Designing a nanobody against a protein adenylyltransferase

This site on a protein adenylyltransferase poses a mixed chemical problem. Aromatic and aliphatic side chains lie among acidic ones on a surface built from helices, loops and a strand, so a binder has to cover nonpolar patches without leaving charges or backbone groups buried and unpaired. The binder here is a 123-residue nanobody. All structures and outcomes below are predictions, and none has been measured.

Target sequence: MKTLHEILKILEIHKQELKERFGVLKIGVFGSIARGEETGKSDIDIYVEIDLEKMSFSKYLELIDYLENLLGRKVDLLTRDSVETIRIPYIKEEIKGSIVYV

Starting nanobody: EVQLVESGGRLVRTGGSLRLSCAASGFTFSYSMMGWFRQAPGKEREVVAAISPPGDSTWHADFVKGRFTISRDNAKNTVYLQMNSLKPEDTAVYYCAALVRPDENPGVARLYWGQGTQVTVSS

Modelled complex:
Amino acid sequence: MKTLHEILKILEIHKQELKERFGVLKIGVFGSIARGEETGKSDIDIYVEIDLEKMSFSKYLELIDYLENLLGRKVDLLTRDSVETIRIPYIKEEIKGSIVYV
Amino acid sequence: EVQLVESGGRLVRTGGSLRLSCAASGFTFSYSMMGWFRQAPGKEREVVAAISPPGDSTWHADFVKGRFTISRDNAKNTVYLQMNSLKPEDTAVYYCAALVRPDENPGVARLYWGQGTQVTVSS
């Protein structure tokens, strides 16, 4: 079972590969793990900002698979563009305010 | 709940052909990107092909390009992988994957997997 600190450490160690392979410019954790409310089996909520010139269909699928293998848990992925599609303003602002960046 | 059920994996000879199918349910299929991954014994799982939600854009890994073709039928909620000119190195469990945005987690995307179907290519 990984804590927030352990998750952030793992992501930091792999940050160069995330950038080079997937175009990840920023990465953070949000949701229940970032709030300290998680169970040991909760999905990990990951936020990313991606260089759009490097992103493709296959890379998006590969990124999620990569993160799940790296962290050993299911990952819910949120991109910068996807944040803007959230229709309920309270939820959008809570997410934005909760991101703990690597 | 999201379900993905692969079928069509079997033993075939080198040079042979095979078509895999993945039946999907529990989500709006036509809004989801779909992909095929494979995992050979002792290797990491790797993406083989991907297809856009309307089916108008596809991607294939270089190691299968010209031999495999991903397609989808949104009326049947099914994604396919046509596999031609099969080689022993194509031996793997093939997994269907769906990128789904669940209603309870607005804005996020989650990857769902089928149970896999075994493809074995004999010399």

Numbering is sequential along each chain and follows no antibody scheme. In the starting model, binder M33 of CDR1 and A50, S52 and S57 of CDR2 gather around target F57. Framework residues follow the same helix toward target D65, which forms a salt bridge with binder R45. In CDR3, A109 makes a backbone hydrogen bond to target strand residue L77, and R110 pairs with target D43 and D76. Each candidate is made by editing the template, the best nanobody so far, and is compared with it.

1. A50I/R110D is predicted to bind far worse than the starting template. Binder A50 lay against target F57 and R110 bridged target D43 and D76, but the candidate cannot be placed reliably, so its contacts are unknown. An aspartate facing two aspartates would be expected to repel them, and isoleucine may crowd the helix.

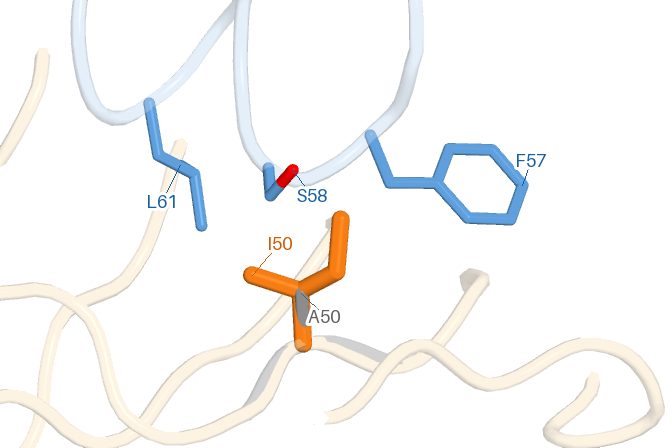
A50I is laid onto the template's pose near target F57, S58 and L61, with the old side chain gray, the new one orange and target residues blue. Here and below, any dashes link polar atoms that lie close in one sampled model; the description keeps to bonds found in a majority of the models.

2. G35E/S57R also ranks far worse. In the template, binder G35 just grazes target L61 and S57 rests on target F57; after the edits, no dependable binding geometry emerges. Both put long, charged side chains near hydrophobic ones, which probably costs room and hydration, though either edit could be responsible.

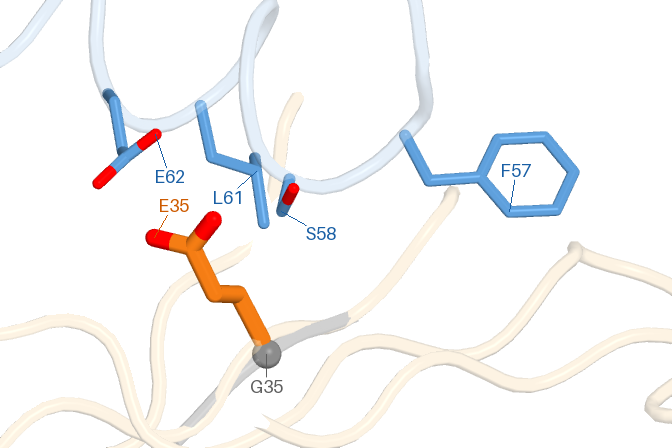
G35E is overlaid on the template's pose beside target F57, S58, L61 and E62.

3. With M34Y/V108Y, predicted binding is reduced. Binder V108 covers target D76, L77 and L78, whereas tyrosine gives up L77 and reaches target F30. Binder position 34 stays at the fringe of target L61. The ring at 108 may fit the strand less well, but residue 34 usually points into a nanobody's core, so internal strain is also possible.

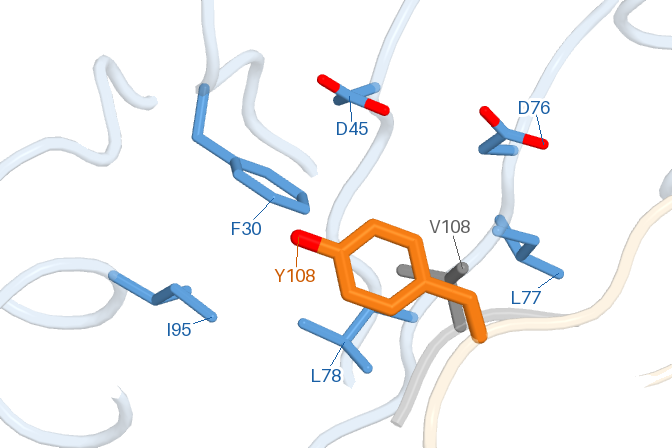
V108Y is shown with target F30, D76, L77 and L78 among its neighbors.

4. With P102I/A109L, predicted binding is improved, and both edits enter the template. Binder position 102 has no persistent target contact before or after, and L109 keeps the backbone hydrogen bond that alanine made to target L77. The gain in contacts appears elsewhere in CDR3, where P106 now lies against target L78 and I95. Replacing a proline and enlarging an alanine may let the loop settle onto this hydrophobic patch, but neither edit can be credited alone.

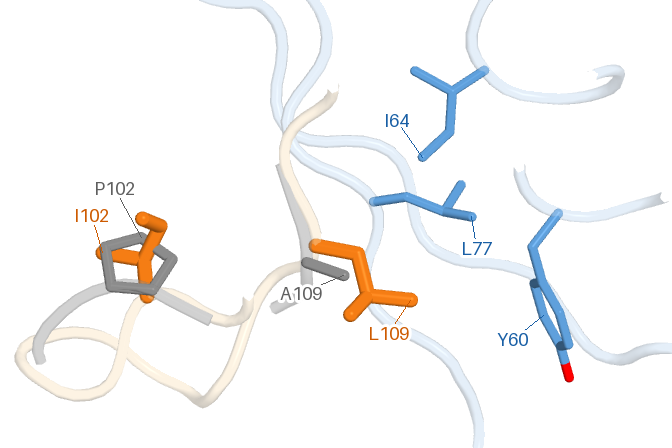
A109L and P102I are shown with target Y60, I64 and L77.

5. G35P is computed to be strongly unfavorable. Proline presses on target L61, which glycine only skimmed, and the surrounding interface shifts. Binder E44 gains a salt bridge to target R21 and V47 reaches target S58, while binder A50, S57 and L111 lose their respective contacts with target S58, F57 and D65. Proline restricts the backbone and removes an amide hydrogen, so it may distort the nanobody's strand as well as push on the helix.

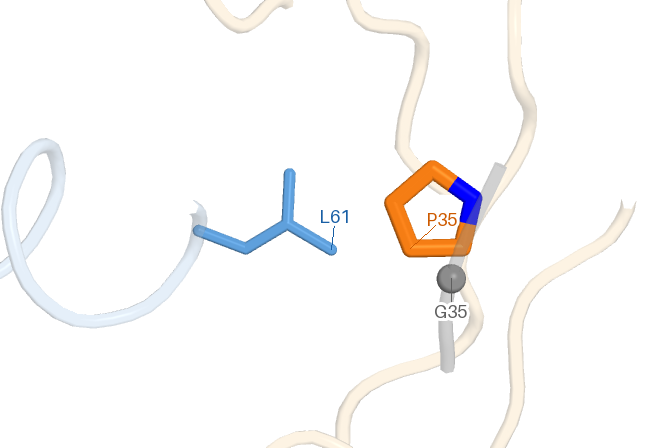
G35P is shown next to target L61.

6. R110N/L111S is predicted to bind much worse, and the model finds no trustworthy arrangement for the pair. Binder R110 supplied the salt bridges to target D43 and D76, while L111 covered target I64 and D65 and made a backbone hydrogen bond to target K74. Asparagine has no charge and serine little nonpolar surface, so the candidate probably loses two adjacent supports at once.

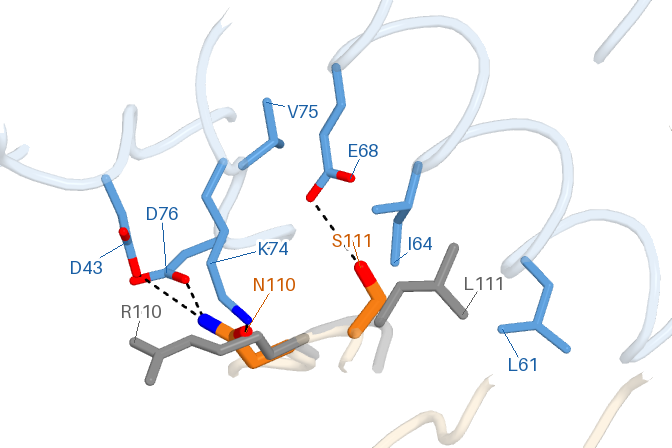
L111S and R110N are shown with target D43, I64, K74 and D76.

7. A50I/S57I ranks far worse than the template. Binder I50 retains alanine's contacts with target F57 and S58 and adds L61, and I57 stays on target F57 as serine did. Binder L99 and L111 also gain target L61, but P106 loses target L78. More contact with the helix need not mean a better fit: the branched side chains may tilt the nanobody at the expense of CDR3.

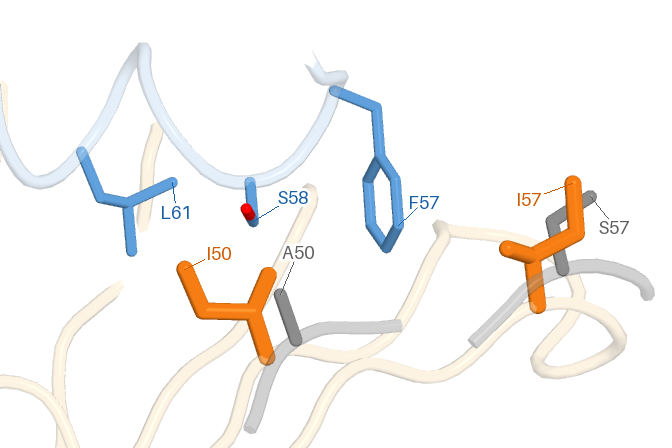
A50I and S57I are shown against target F57, S58 and L61.

8. For A50I/L99I, predicted binding is sharply reduced. Binder I50 again adds target L61, and I99 sits against target Y60 and L61, which leucine only brushed. These contacts do not explain the loss. Every candidate containing A50I has fared badly, which suggests that position 50 has little spare room, although that edit has not been made alone.

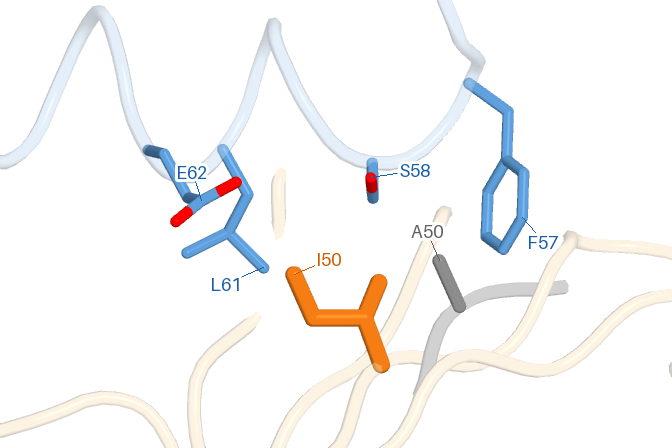
A50I is shown with target F57, S58, L61 and E62.

9. M34F/I51F is computed to be unfavorable. Before and after, binder positions 34 and 51 make only glancing contact with target L61 and F57, respectively. Elsewhere, binder S52 gains target F57 and L99 gains target L61, while P106 comes away from target L78 and I95. Both new rings probably face into the nanobody, where extra bulk could change how the loops are presented.

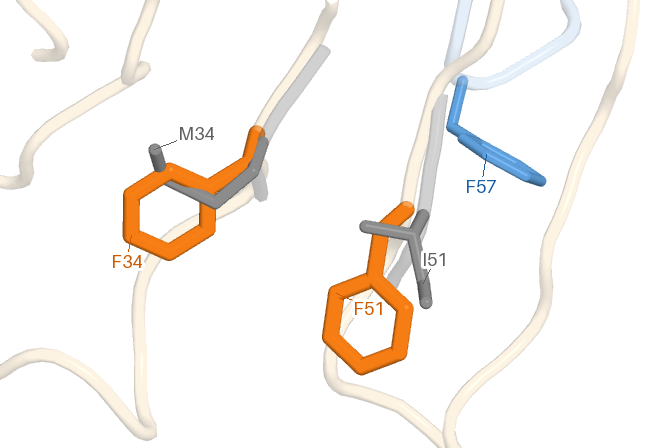
M34F and I51F are shown with target F57.

10. R101K/R110L is predicted to bind far worse. Neither arginine nor lysine at binder position 101 has a lasting target contact. Leucine at 110 still touches target D76, but the salt bridges to target D43 and D76 are gone. That is the likelier cause, since a hydrocarbon side chain shields a carboxylate from water and offers no compensating charge.

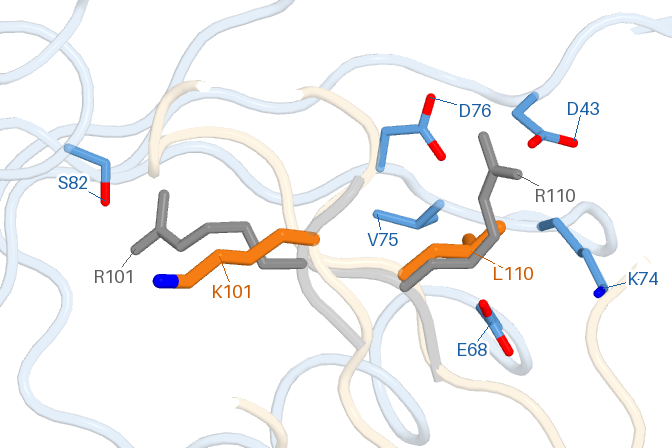
R110L and R101K are shown with target D43, K74, D76 and S82.

11. M33E/P106L ranks worse. Glutamate at binder position 33 keeps methionine's contacts with target F57 and L61, but now holds a charge against those hydrophobic side chains. Leucine at 106 keeps target I95 and trades target L78 for I86. Burying the glutamate is a plausible penalty, though its effect cannot be separated from that of the leucine.

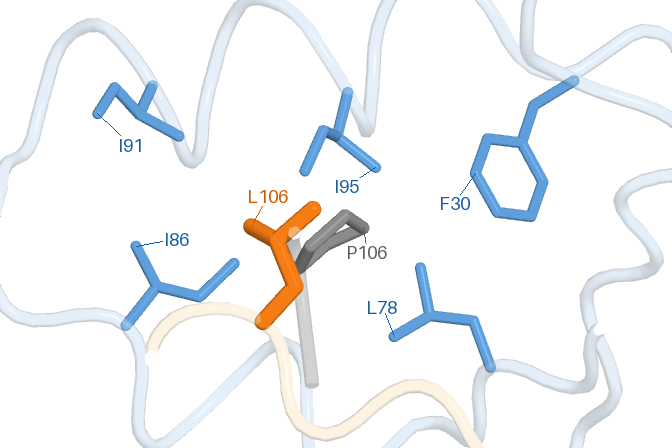
P106L is shown among target F30, L78, I86, I91 and I95.

12. P106T ranks better and is carried forward, making the template P102I/P106T/A109L. Proline touched target L78 and I95, whereas threonine keeps only I95, so the contacts do not account for the improvement. Threonine frees the backbone from the proline ring while still offering a methyl group, which may allow a more relaxed loop. Here the gain does belong to a single edit.

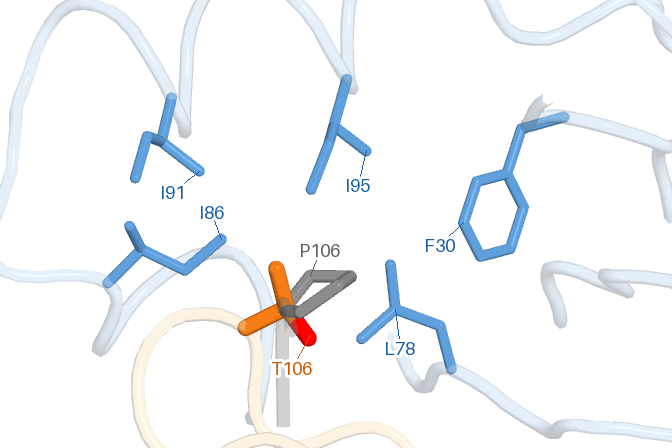
P106T is shown among target F30, L78, I86, I91 and I95.

13. G35N/L111I is computed to be highly unfavorable. Asparagine at binder position 35 bears on target L61, which glycine scarcely reached. Isoleucine at 111 keeps target I64 and gains L61, but loses target D65 and the backbone hydrogen bond to K74. Binder L99 also gains target Y60, and W59 loses target F57. Crowding at 35 would fit the earlier replacements of this glycine, and branching close to the backbone at 111 may add to the cost.

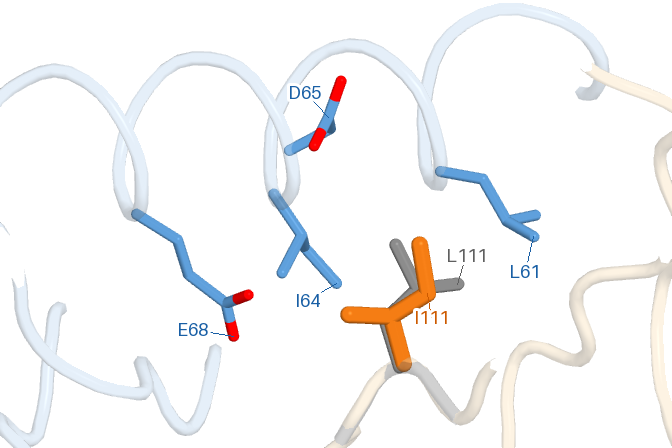
L111I is shown beside target L61, I64, D65 and E68.

14. N105Y leaves predicted binding essentially unchanged, so the template keeps N105. The binder's asparagine lies on target I91, and tyrosine lies on target I88 instead. This looks like an even exchange of peripheral contacts, at a place with room for a ring but no evident reward for one.

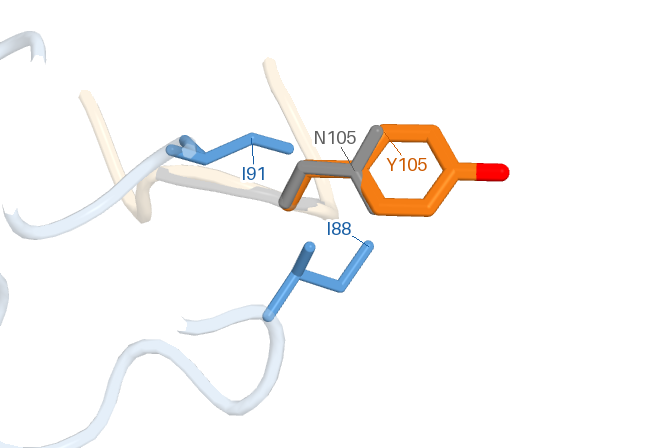
N105Y is shown with target I88 and I91.

15. I102T/L109I ranks about level with the template and is not retained. Binder position 102 remains only marginally in touch with target D76. Isoleucine at 109 preserves the backbone hydrogen bond to target L77 and adds packing against target I64 and L77, while binder L99 gains target Y60 and R110 gains target K74. The added contacts bring no net benefit, consistent with the backbone pairing mattering more here than the choice between leucine and isoleucine.

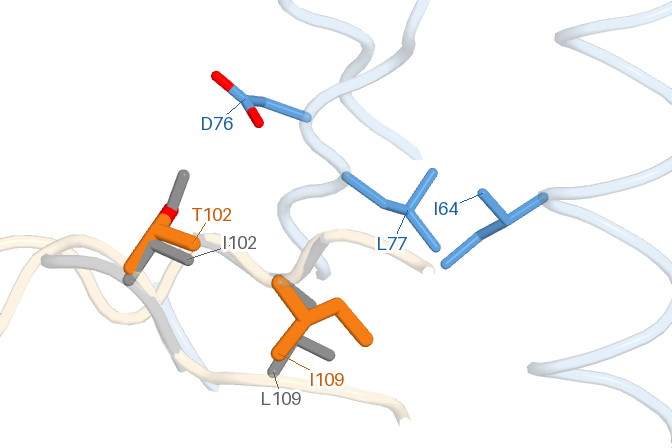
L109I and I102T are shown with target I64, D76 and L77.

16. L99I is computed to be roughly neutral, and leucine stays. Binder L99 contacts target L61, while isoleucine spreads across target Y60, L61 and I64. Either aliphatic shape seems to suit this face of the helix. The result also points toward A50I as the problem in candidate 8, with the caution that the template has changed since then.

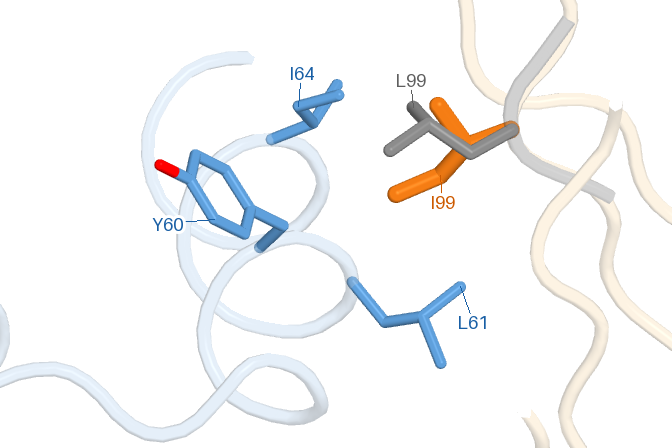
L99I is shown against target Y60, L61 and I64.

17. S57D/L99I is predicted to bind about as well as the template, which stays in place. Binder I99 again covers target Y60, L61 and I64, and aspartate at 57 touches target F57 just as serine did. Since L99I alone is neutral, S57D appears to be tolerated too, perhaps because its carboxylate can remain in water at the rim of the interface.

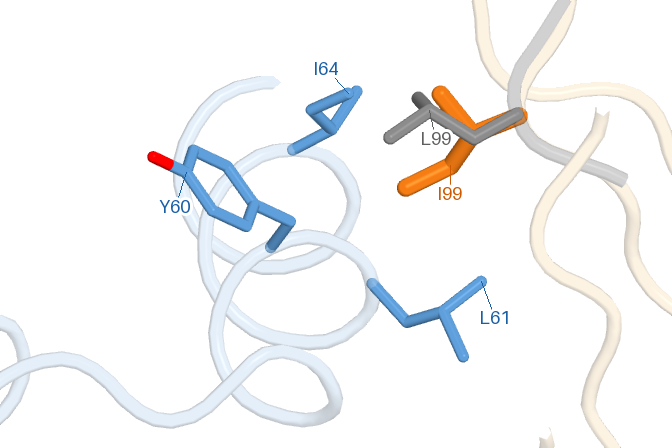
The L99I edit of this pair is shown with target Y60, L61 and I64.

18. With A50D, predicted binding is greatly reduced. Aspartate keeps alanine's contacts with target F57 and S58 and adds a hydrogen bond to the S58 backbone, while binder W59 loses target F57. The new bond probably cannot repay the cost of removing a carboxylate from water in a tight space. Together with the isoleucine candidates, this argues for a small, uncharged residue at 50.

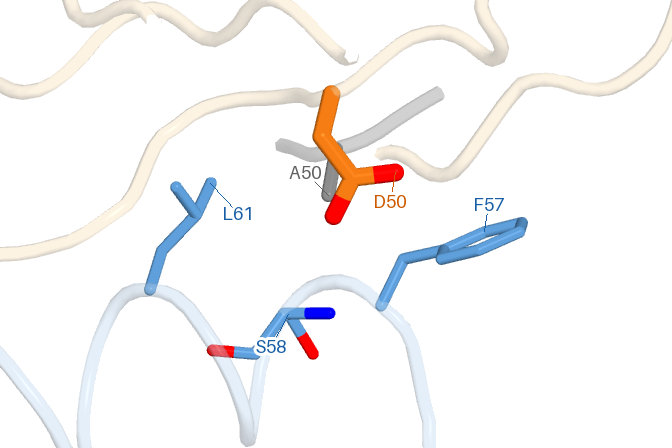
A50D is shown beside target F57, S58 and L61.

19. L109Y/R110W ranks far worse, with no reliable placement on the target. In the template, binder L109 pairs with the backbone of target L77, and R110 with the carboxylates of target D43 and D76. Tryptophan cannot replace that charge, and adjacent bulky rings may also obstruct the approach to the strand.

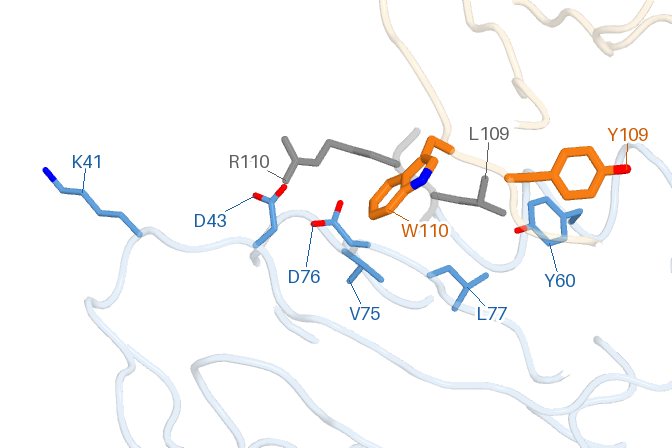
R110W and L109Y are shown with target D43, Y60, D76 and L77.

The best design overall is candidate 12, which carries P102I/P106T/A109L, all in CDR3. It is predicted to bind far better than the starting nanobody, and its interface is modelled with confidence.

Final nanobody: EVQLVESGGRLVRTGGSLRLSCAASGFTFSYSMMGWFRQAPGKEREVVAAISPPGDSTWHADFVKGRFTISRDNAKNTVYLQMNSLKPEDTAVYYCAALVRIDENTGVLRLYWGQGTQVTVSS

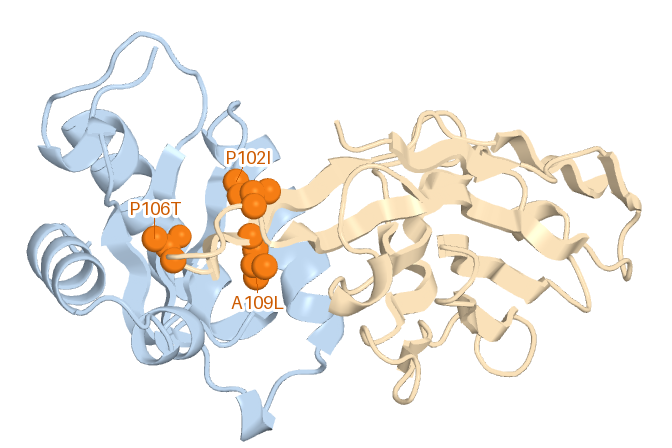
The whole final complex is shown with the target pale blue, the binder pale orange and the side chains that differ from the start as orange spheres.

Along the target helix, the predictions favor a largely nonpolar binder surface with small residues at the tight spots. Binder M33, F37, W59 and L99 cover target F57 and L61, while R45 and W113 meet target D65; of these, the aromatic residues and R45 were never varied. Glycine is favored at binder position 35 and alanine at 50. Position 99 accepts leucine or isoleucine, and position 57 serine or aspartate.

At the target strand, the predictions favor backbone pairing next to a positive charge. That means leucine or isoleucine at binder position 109 to pair with target L77, arginine at 110 for target D43 and D76, and leucine at 111 over target I64 and D65. Every candidate that replaces R110 or L111 ranks far worse, although each carries a second edit. Earlier in the loop, valine at 108 suits target D76 and L78, threonine is preferred to proline at 106 beside target I95, and positions 102 and 105 allow some variety.

The predictions argue against removing the charge at binder position 110, enlarging 35 or 50, and burying carboxylates against target F57 and L61. Less firmly, they also disfavor aromatic bulk at binder positions 34, 51 and 108. Extra contacts alone are a poor guide on this target, where the computed gains come from adjusting CDR3 while its salt bridges and backbone hydrogen bonds stay intact.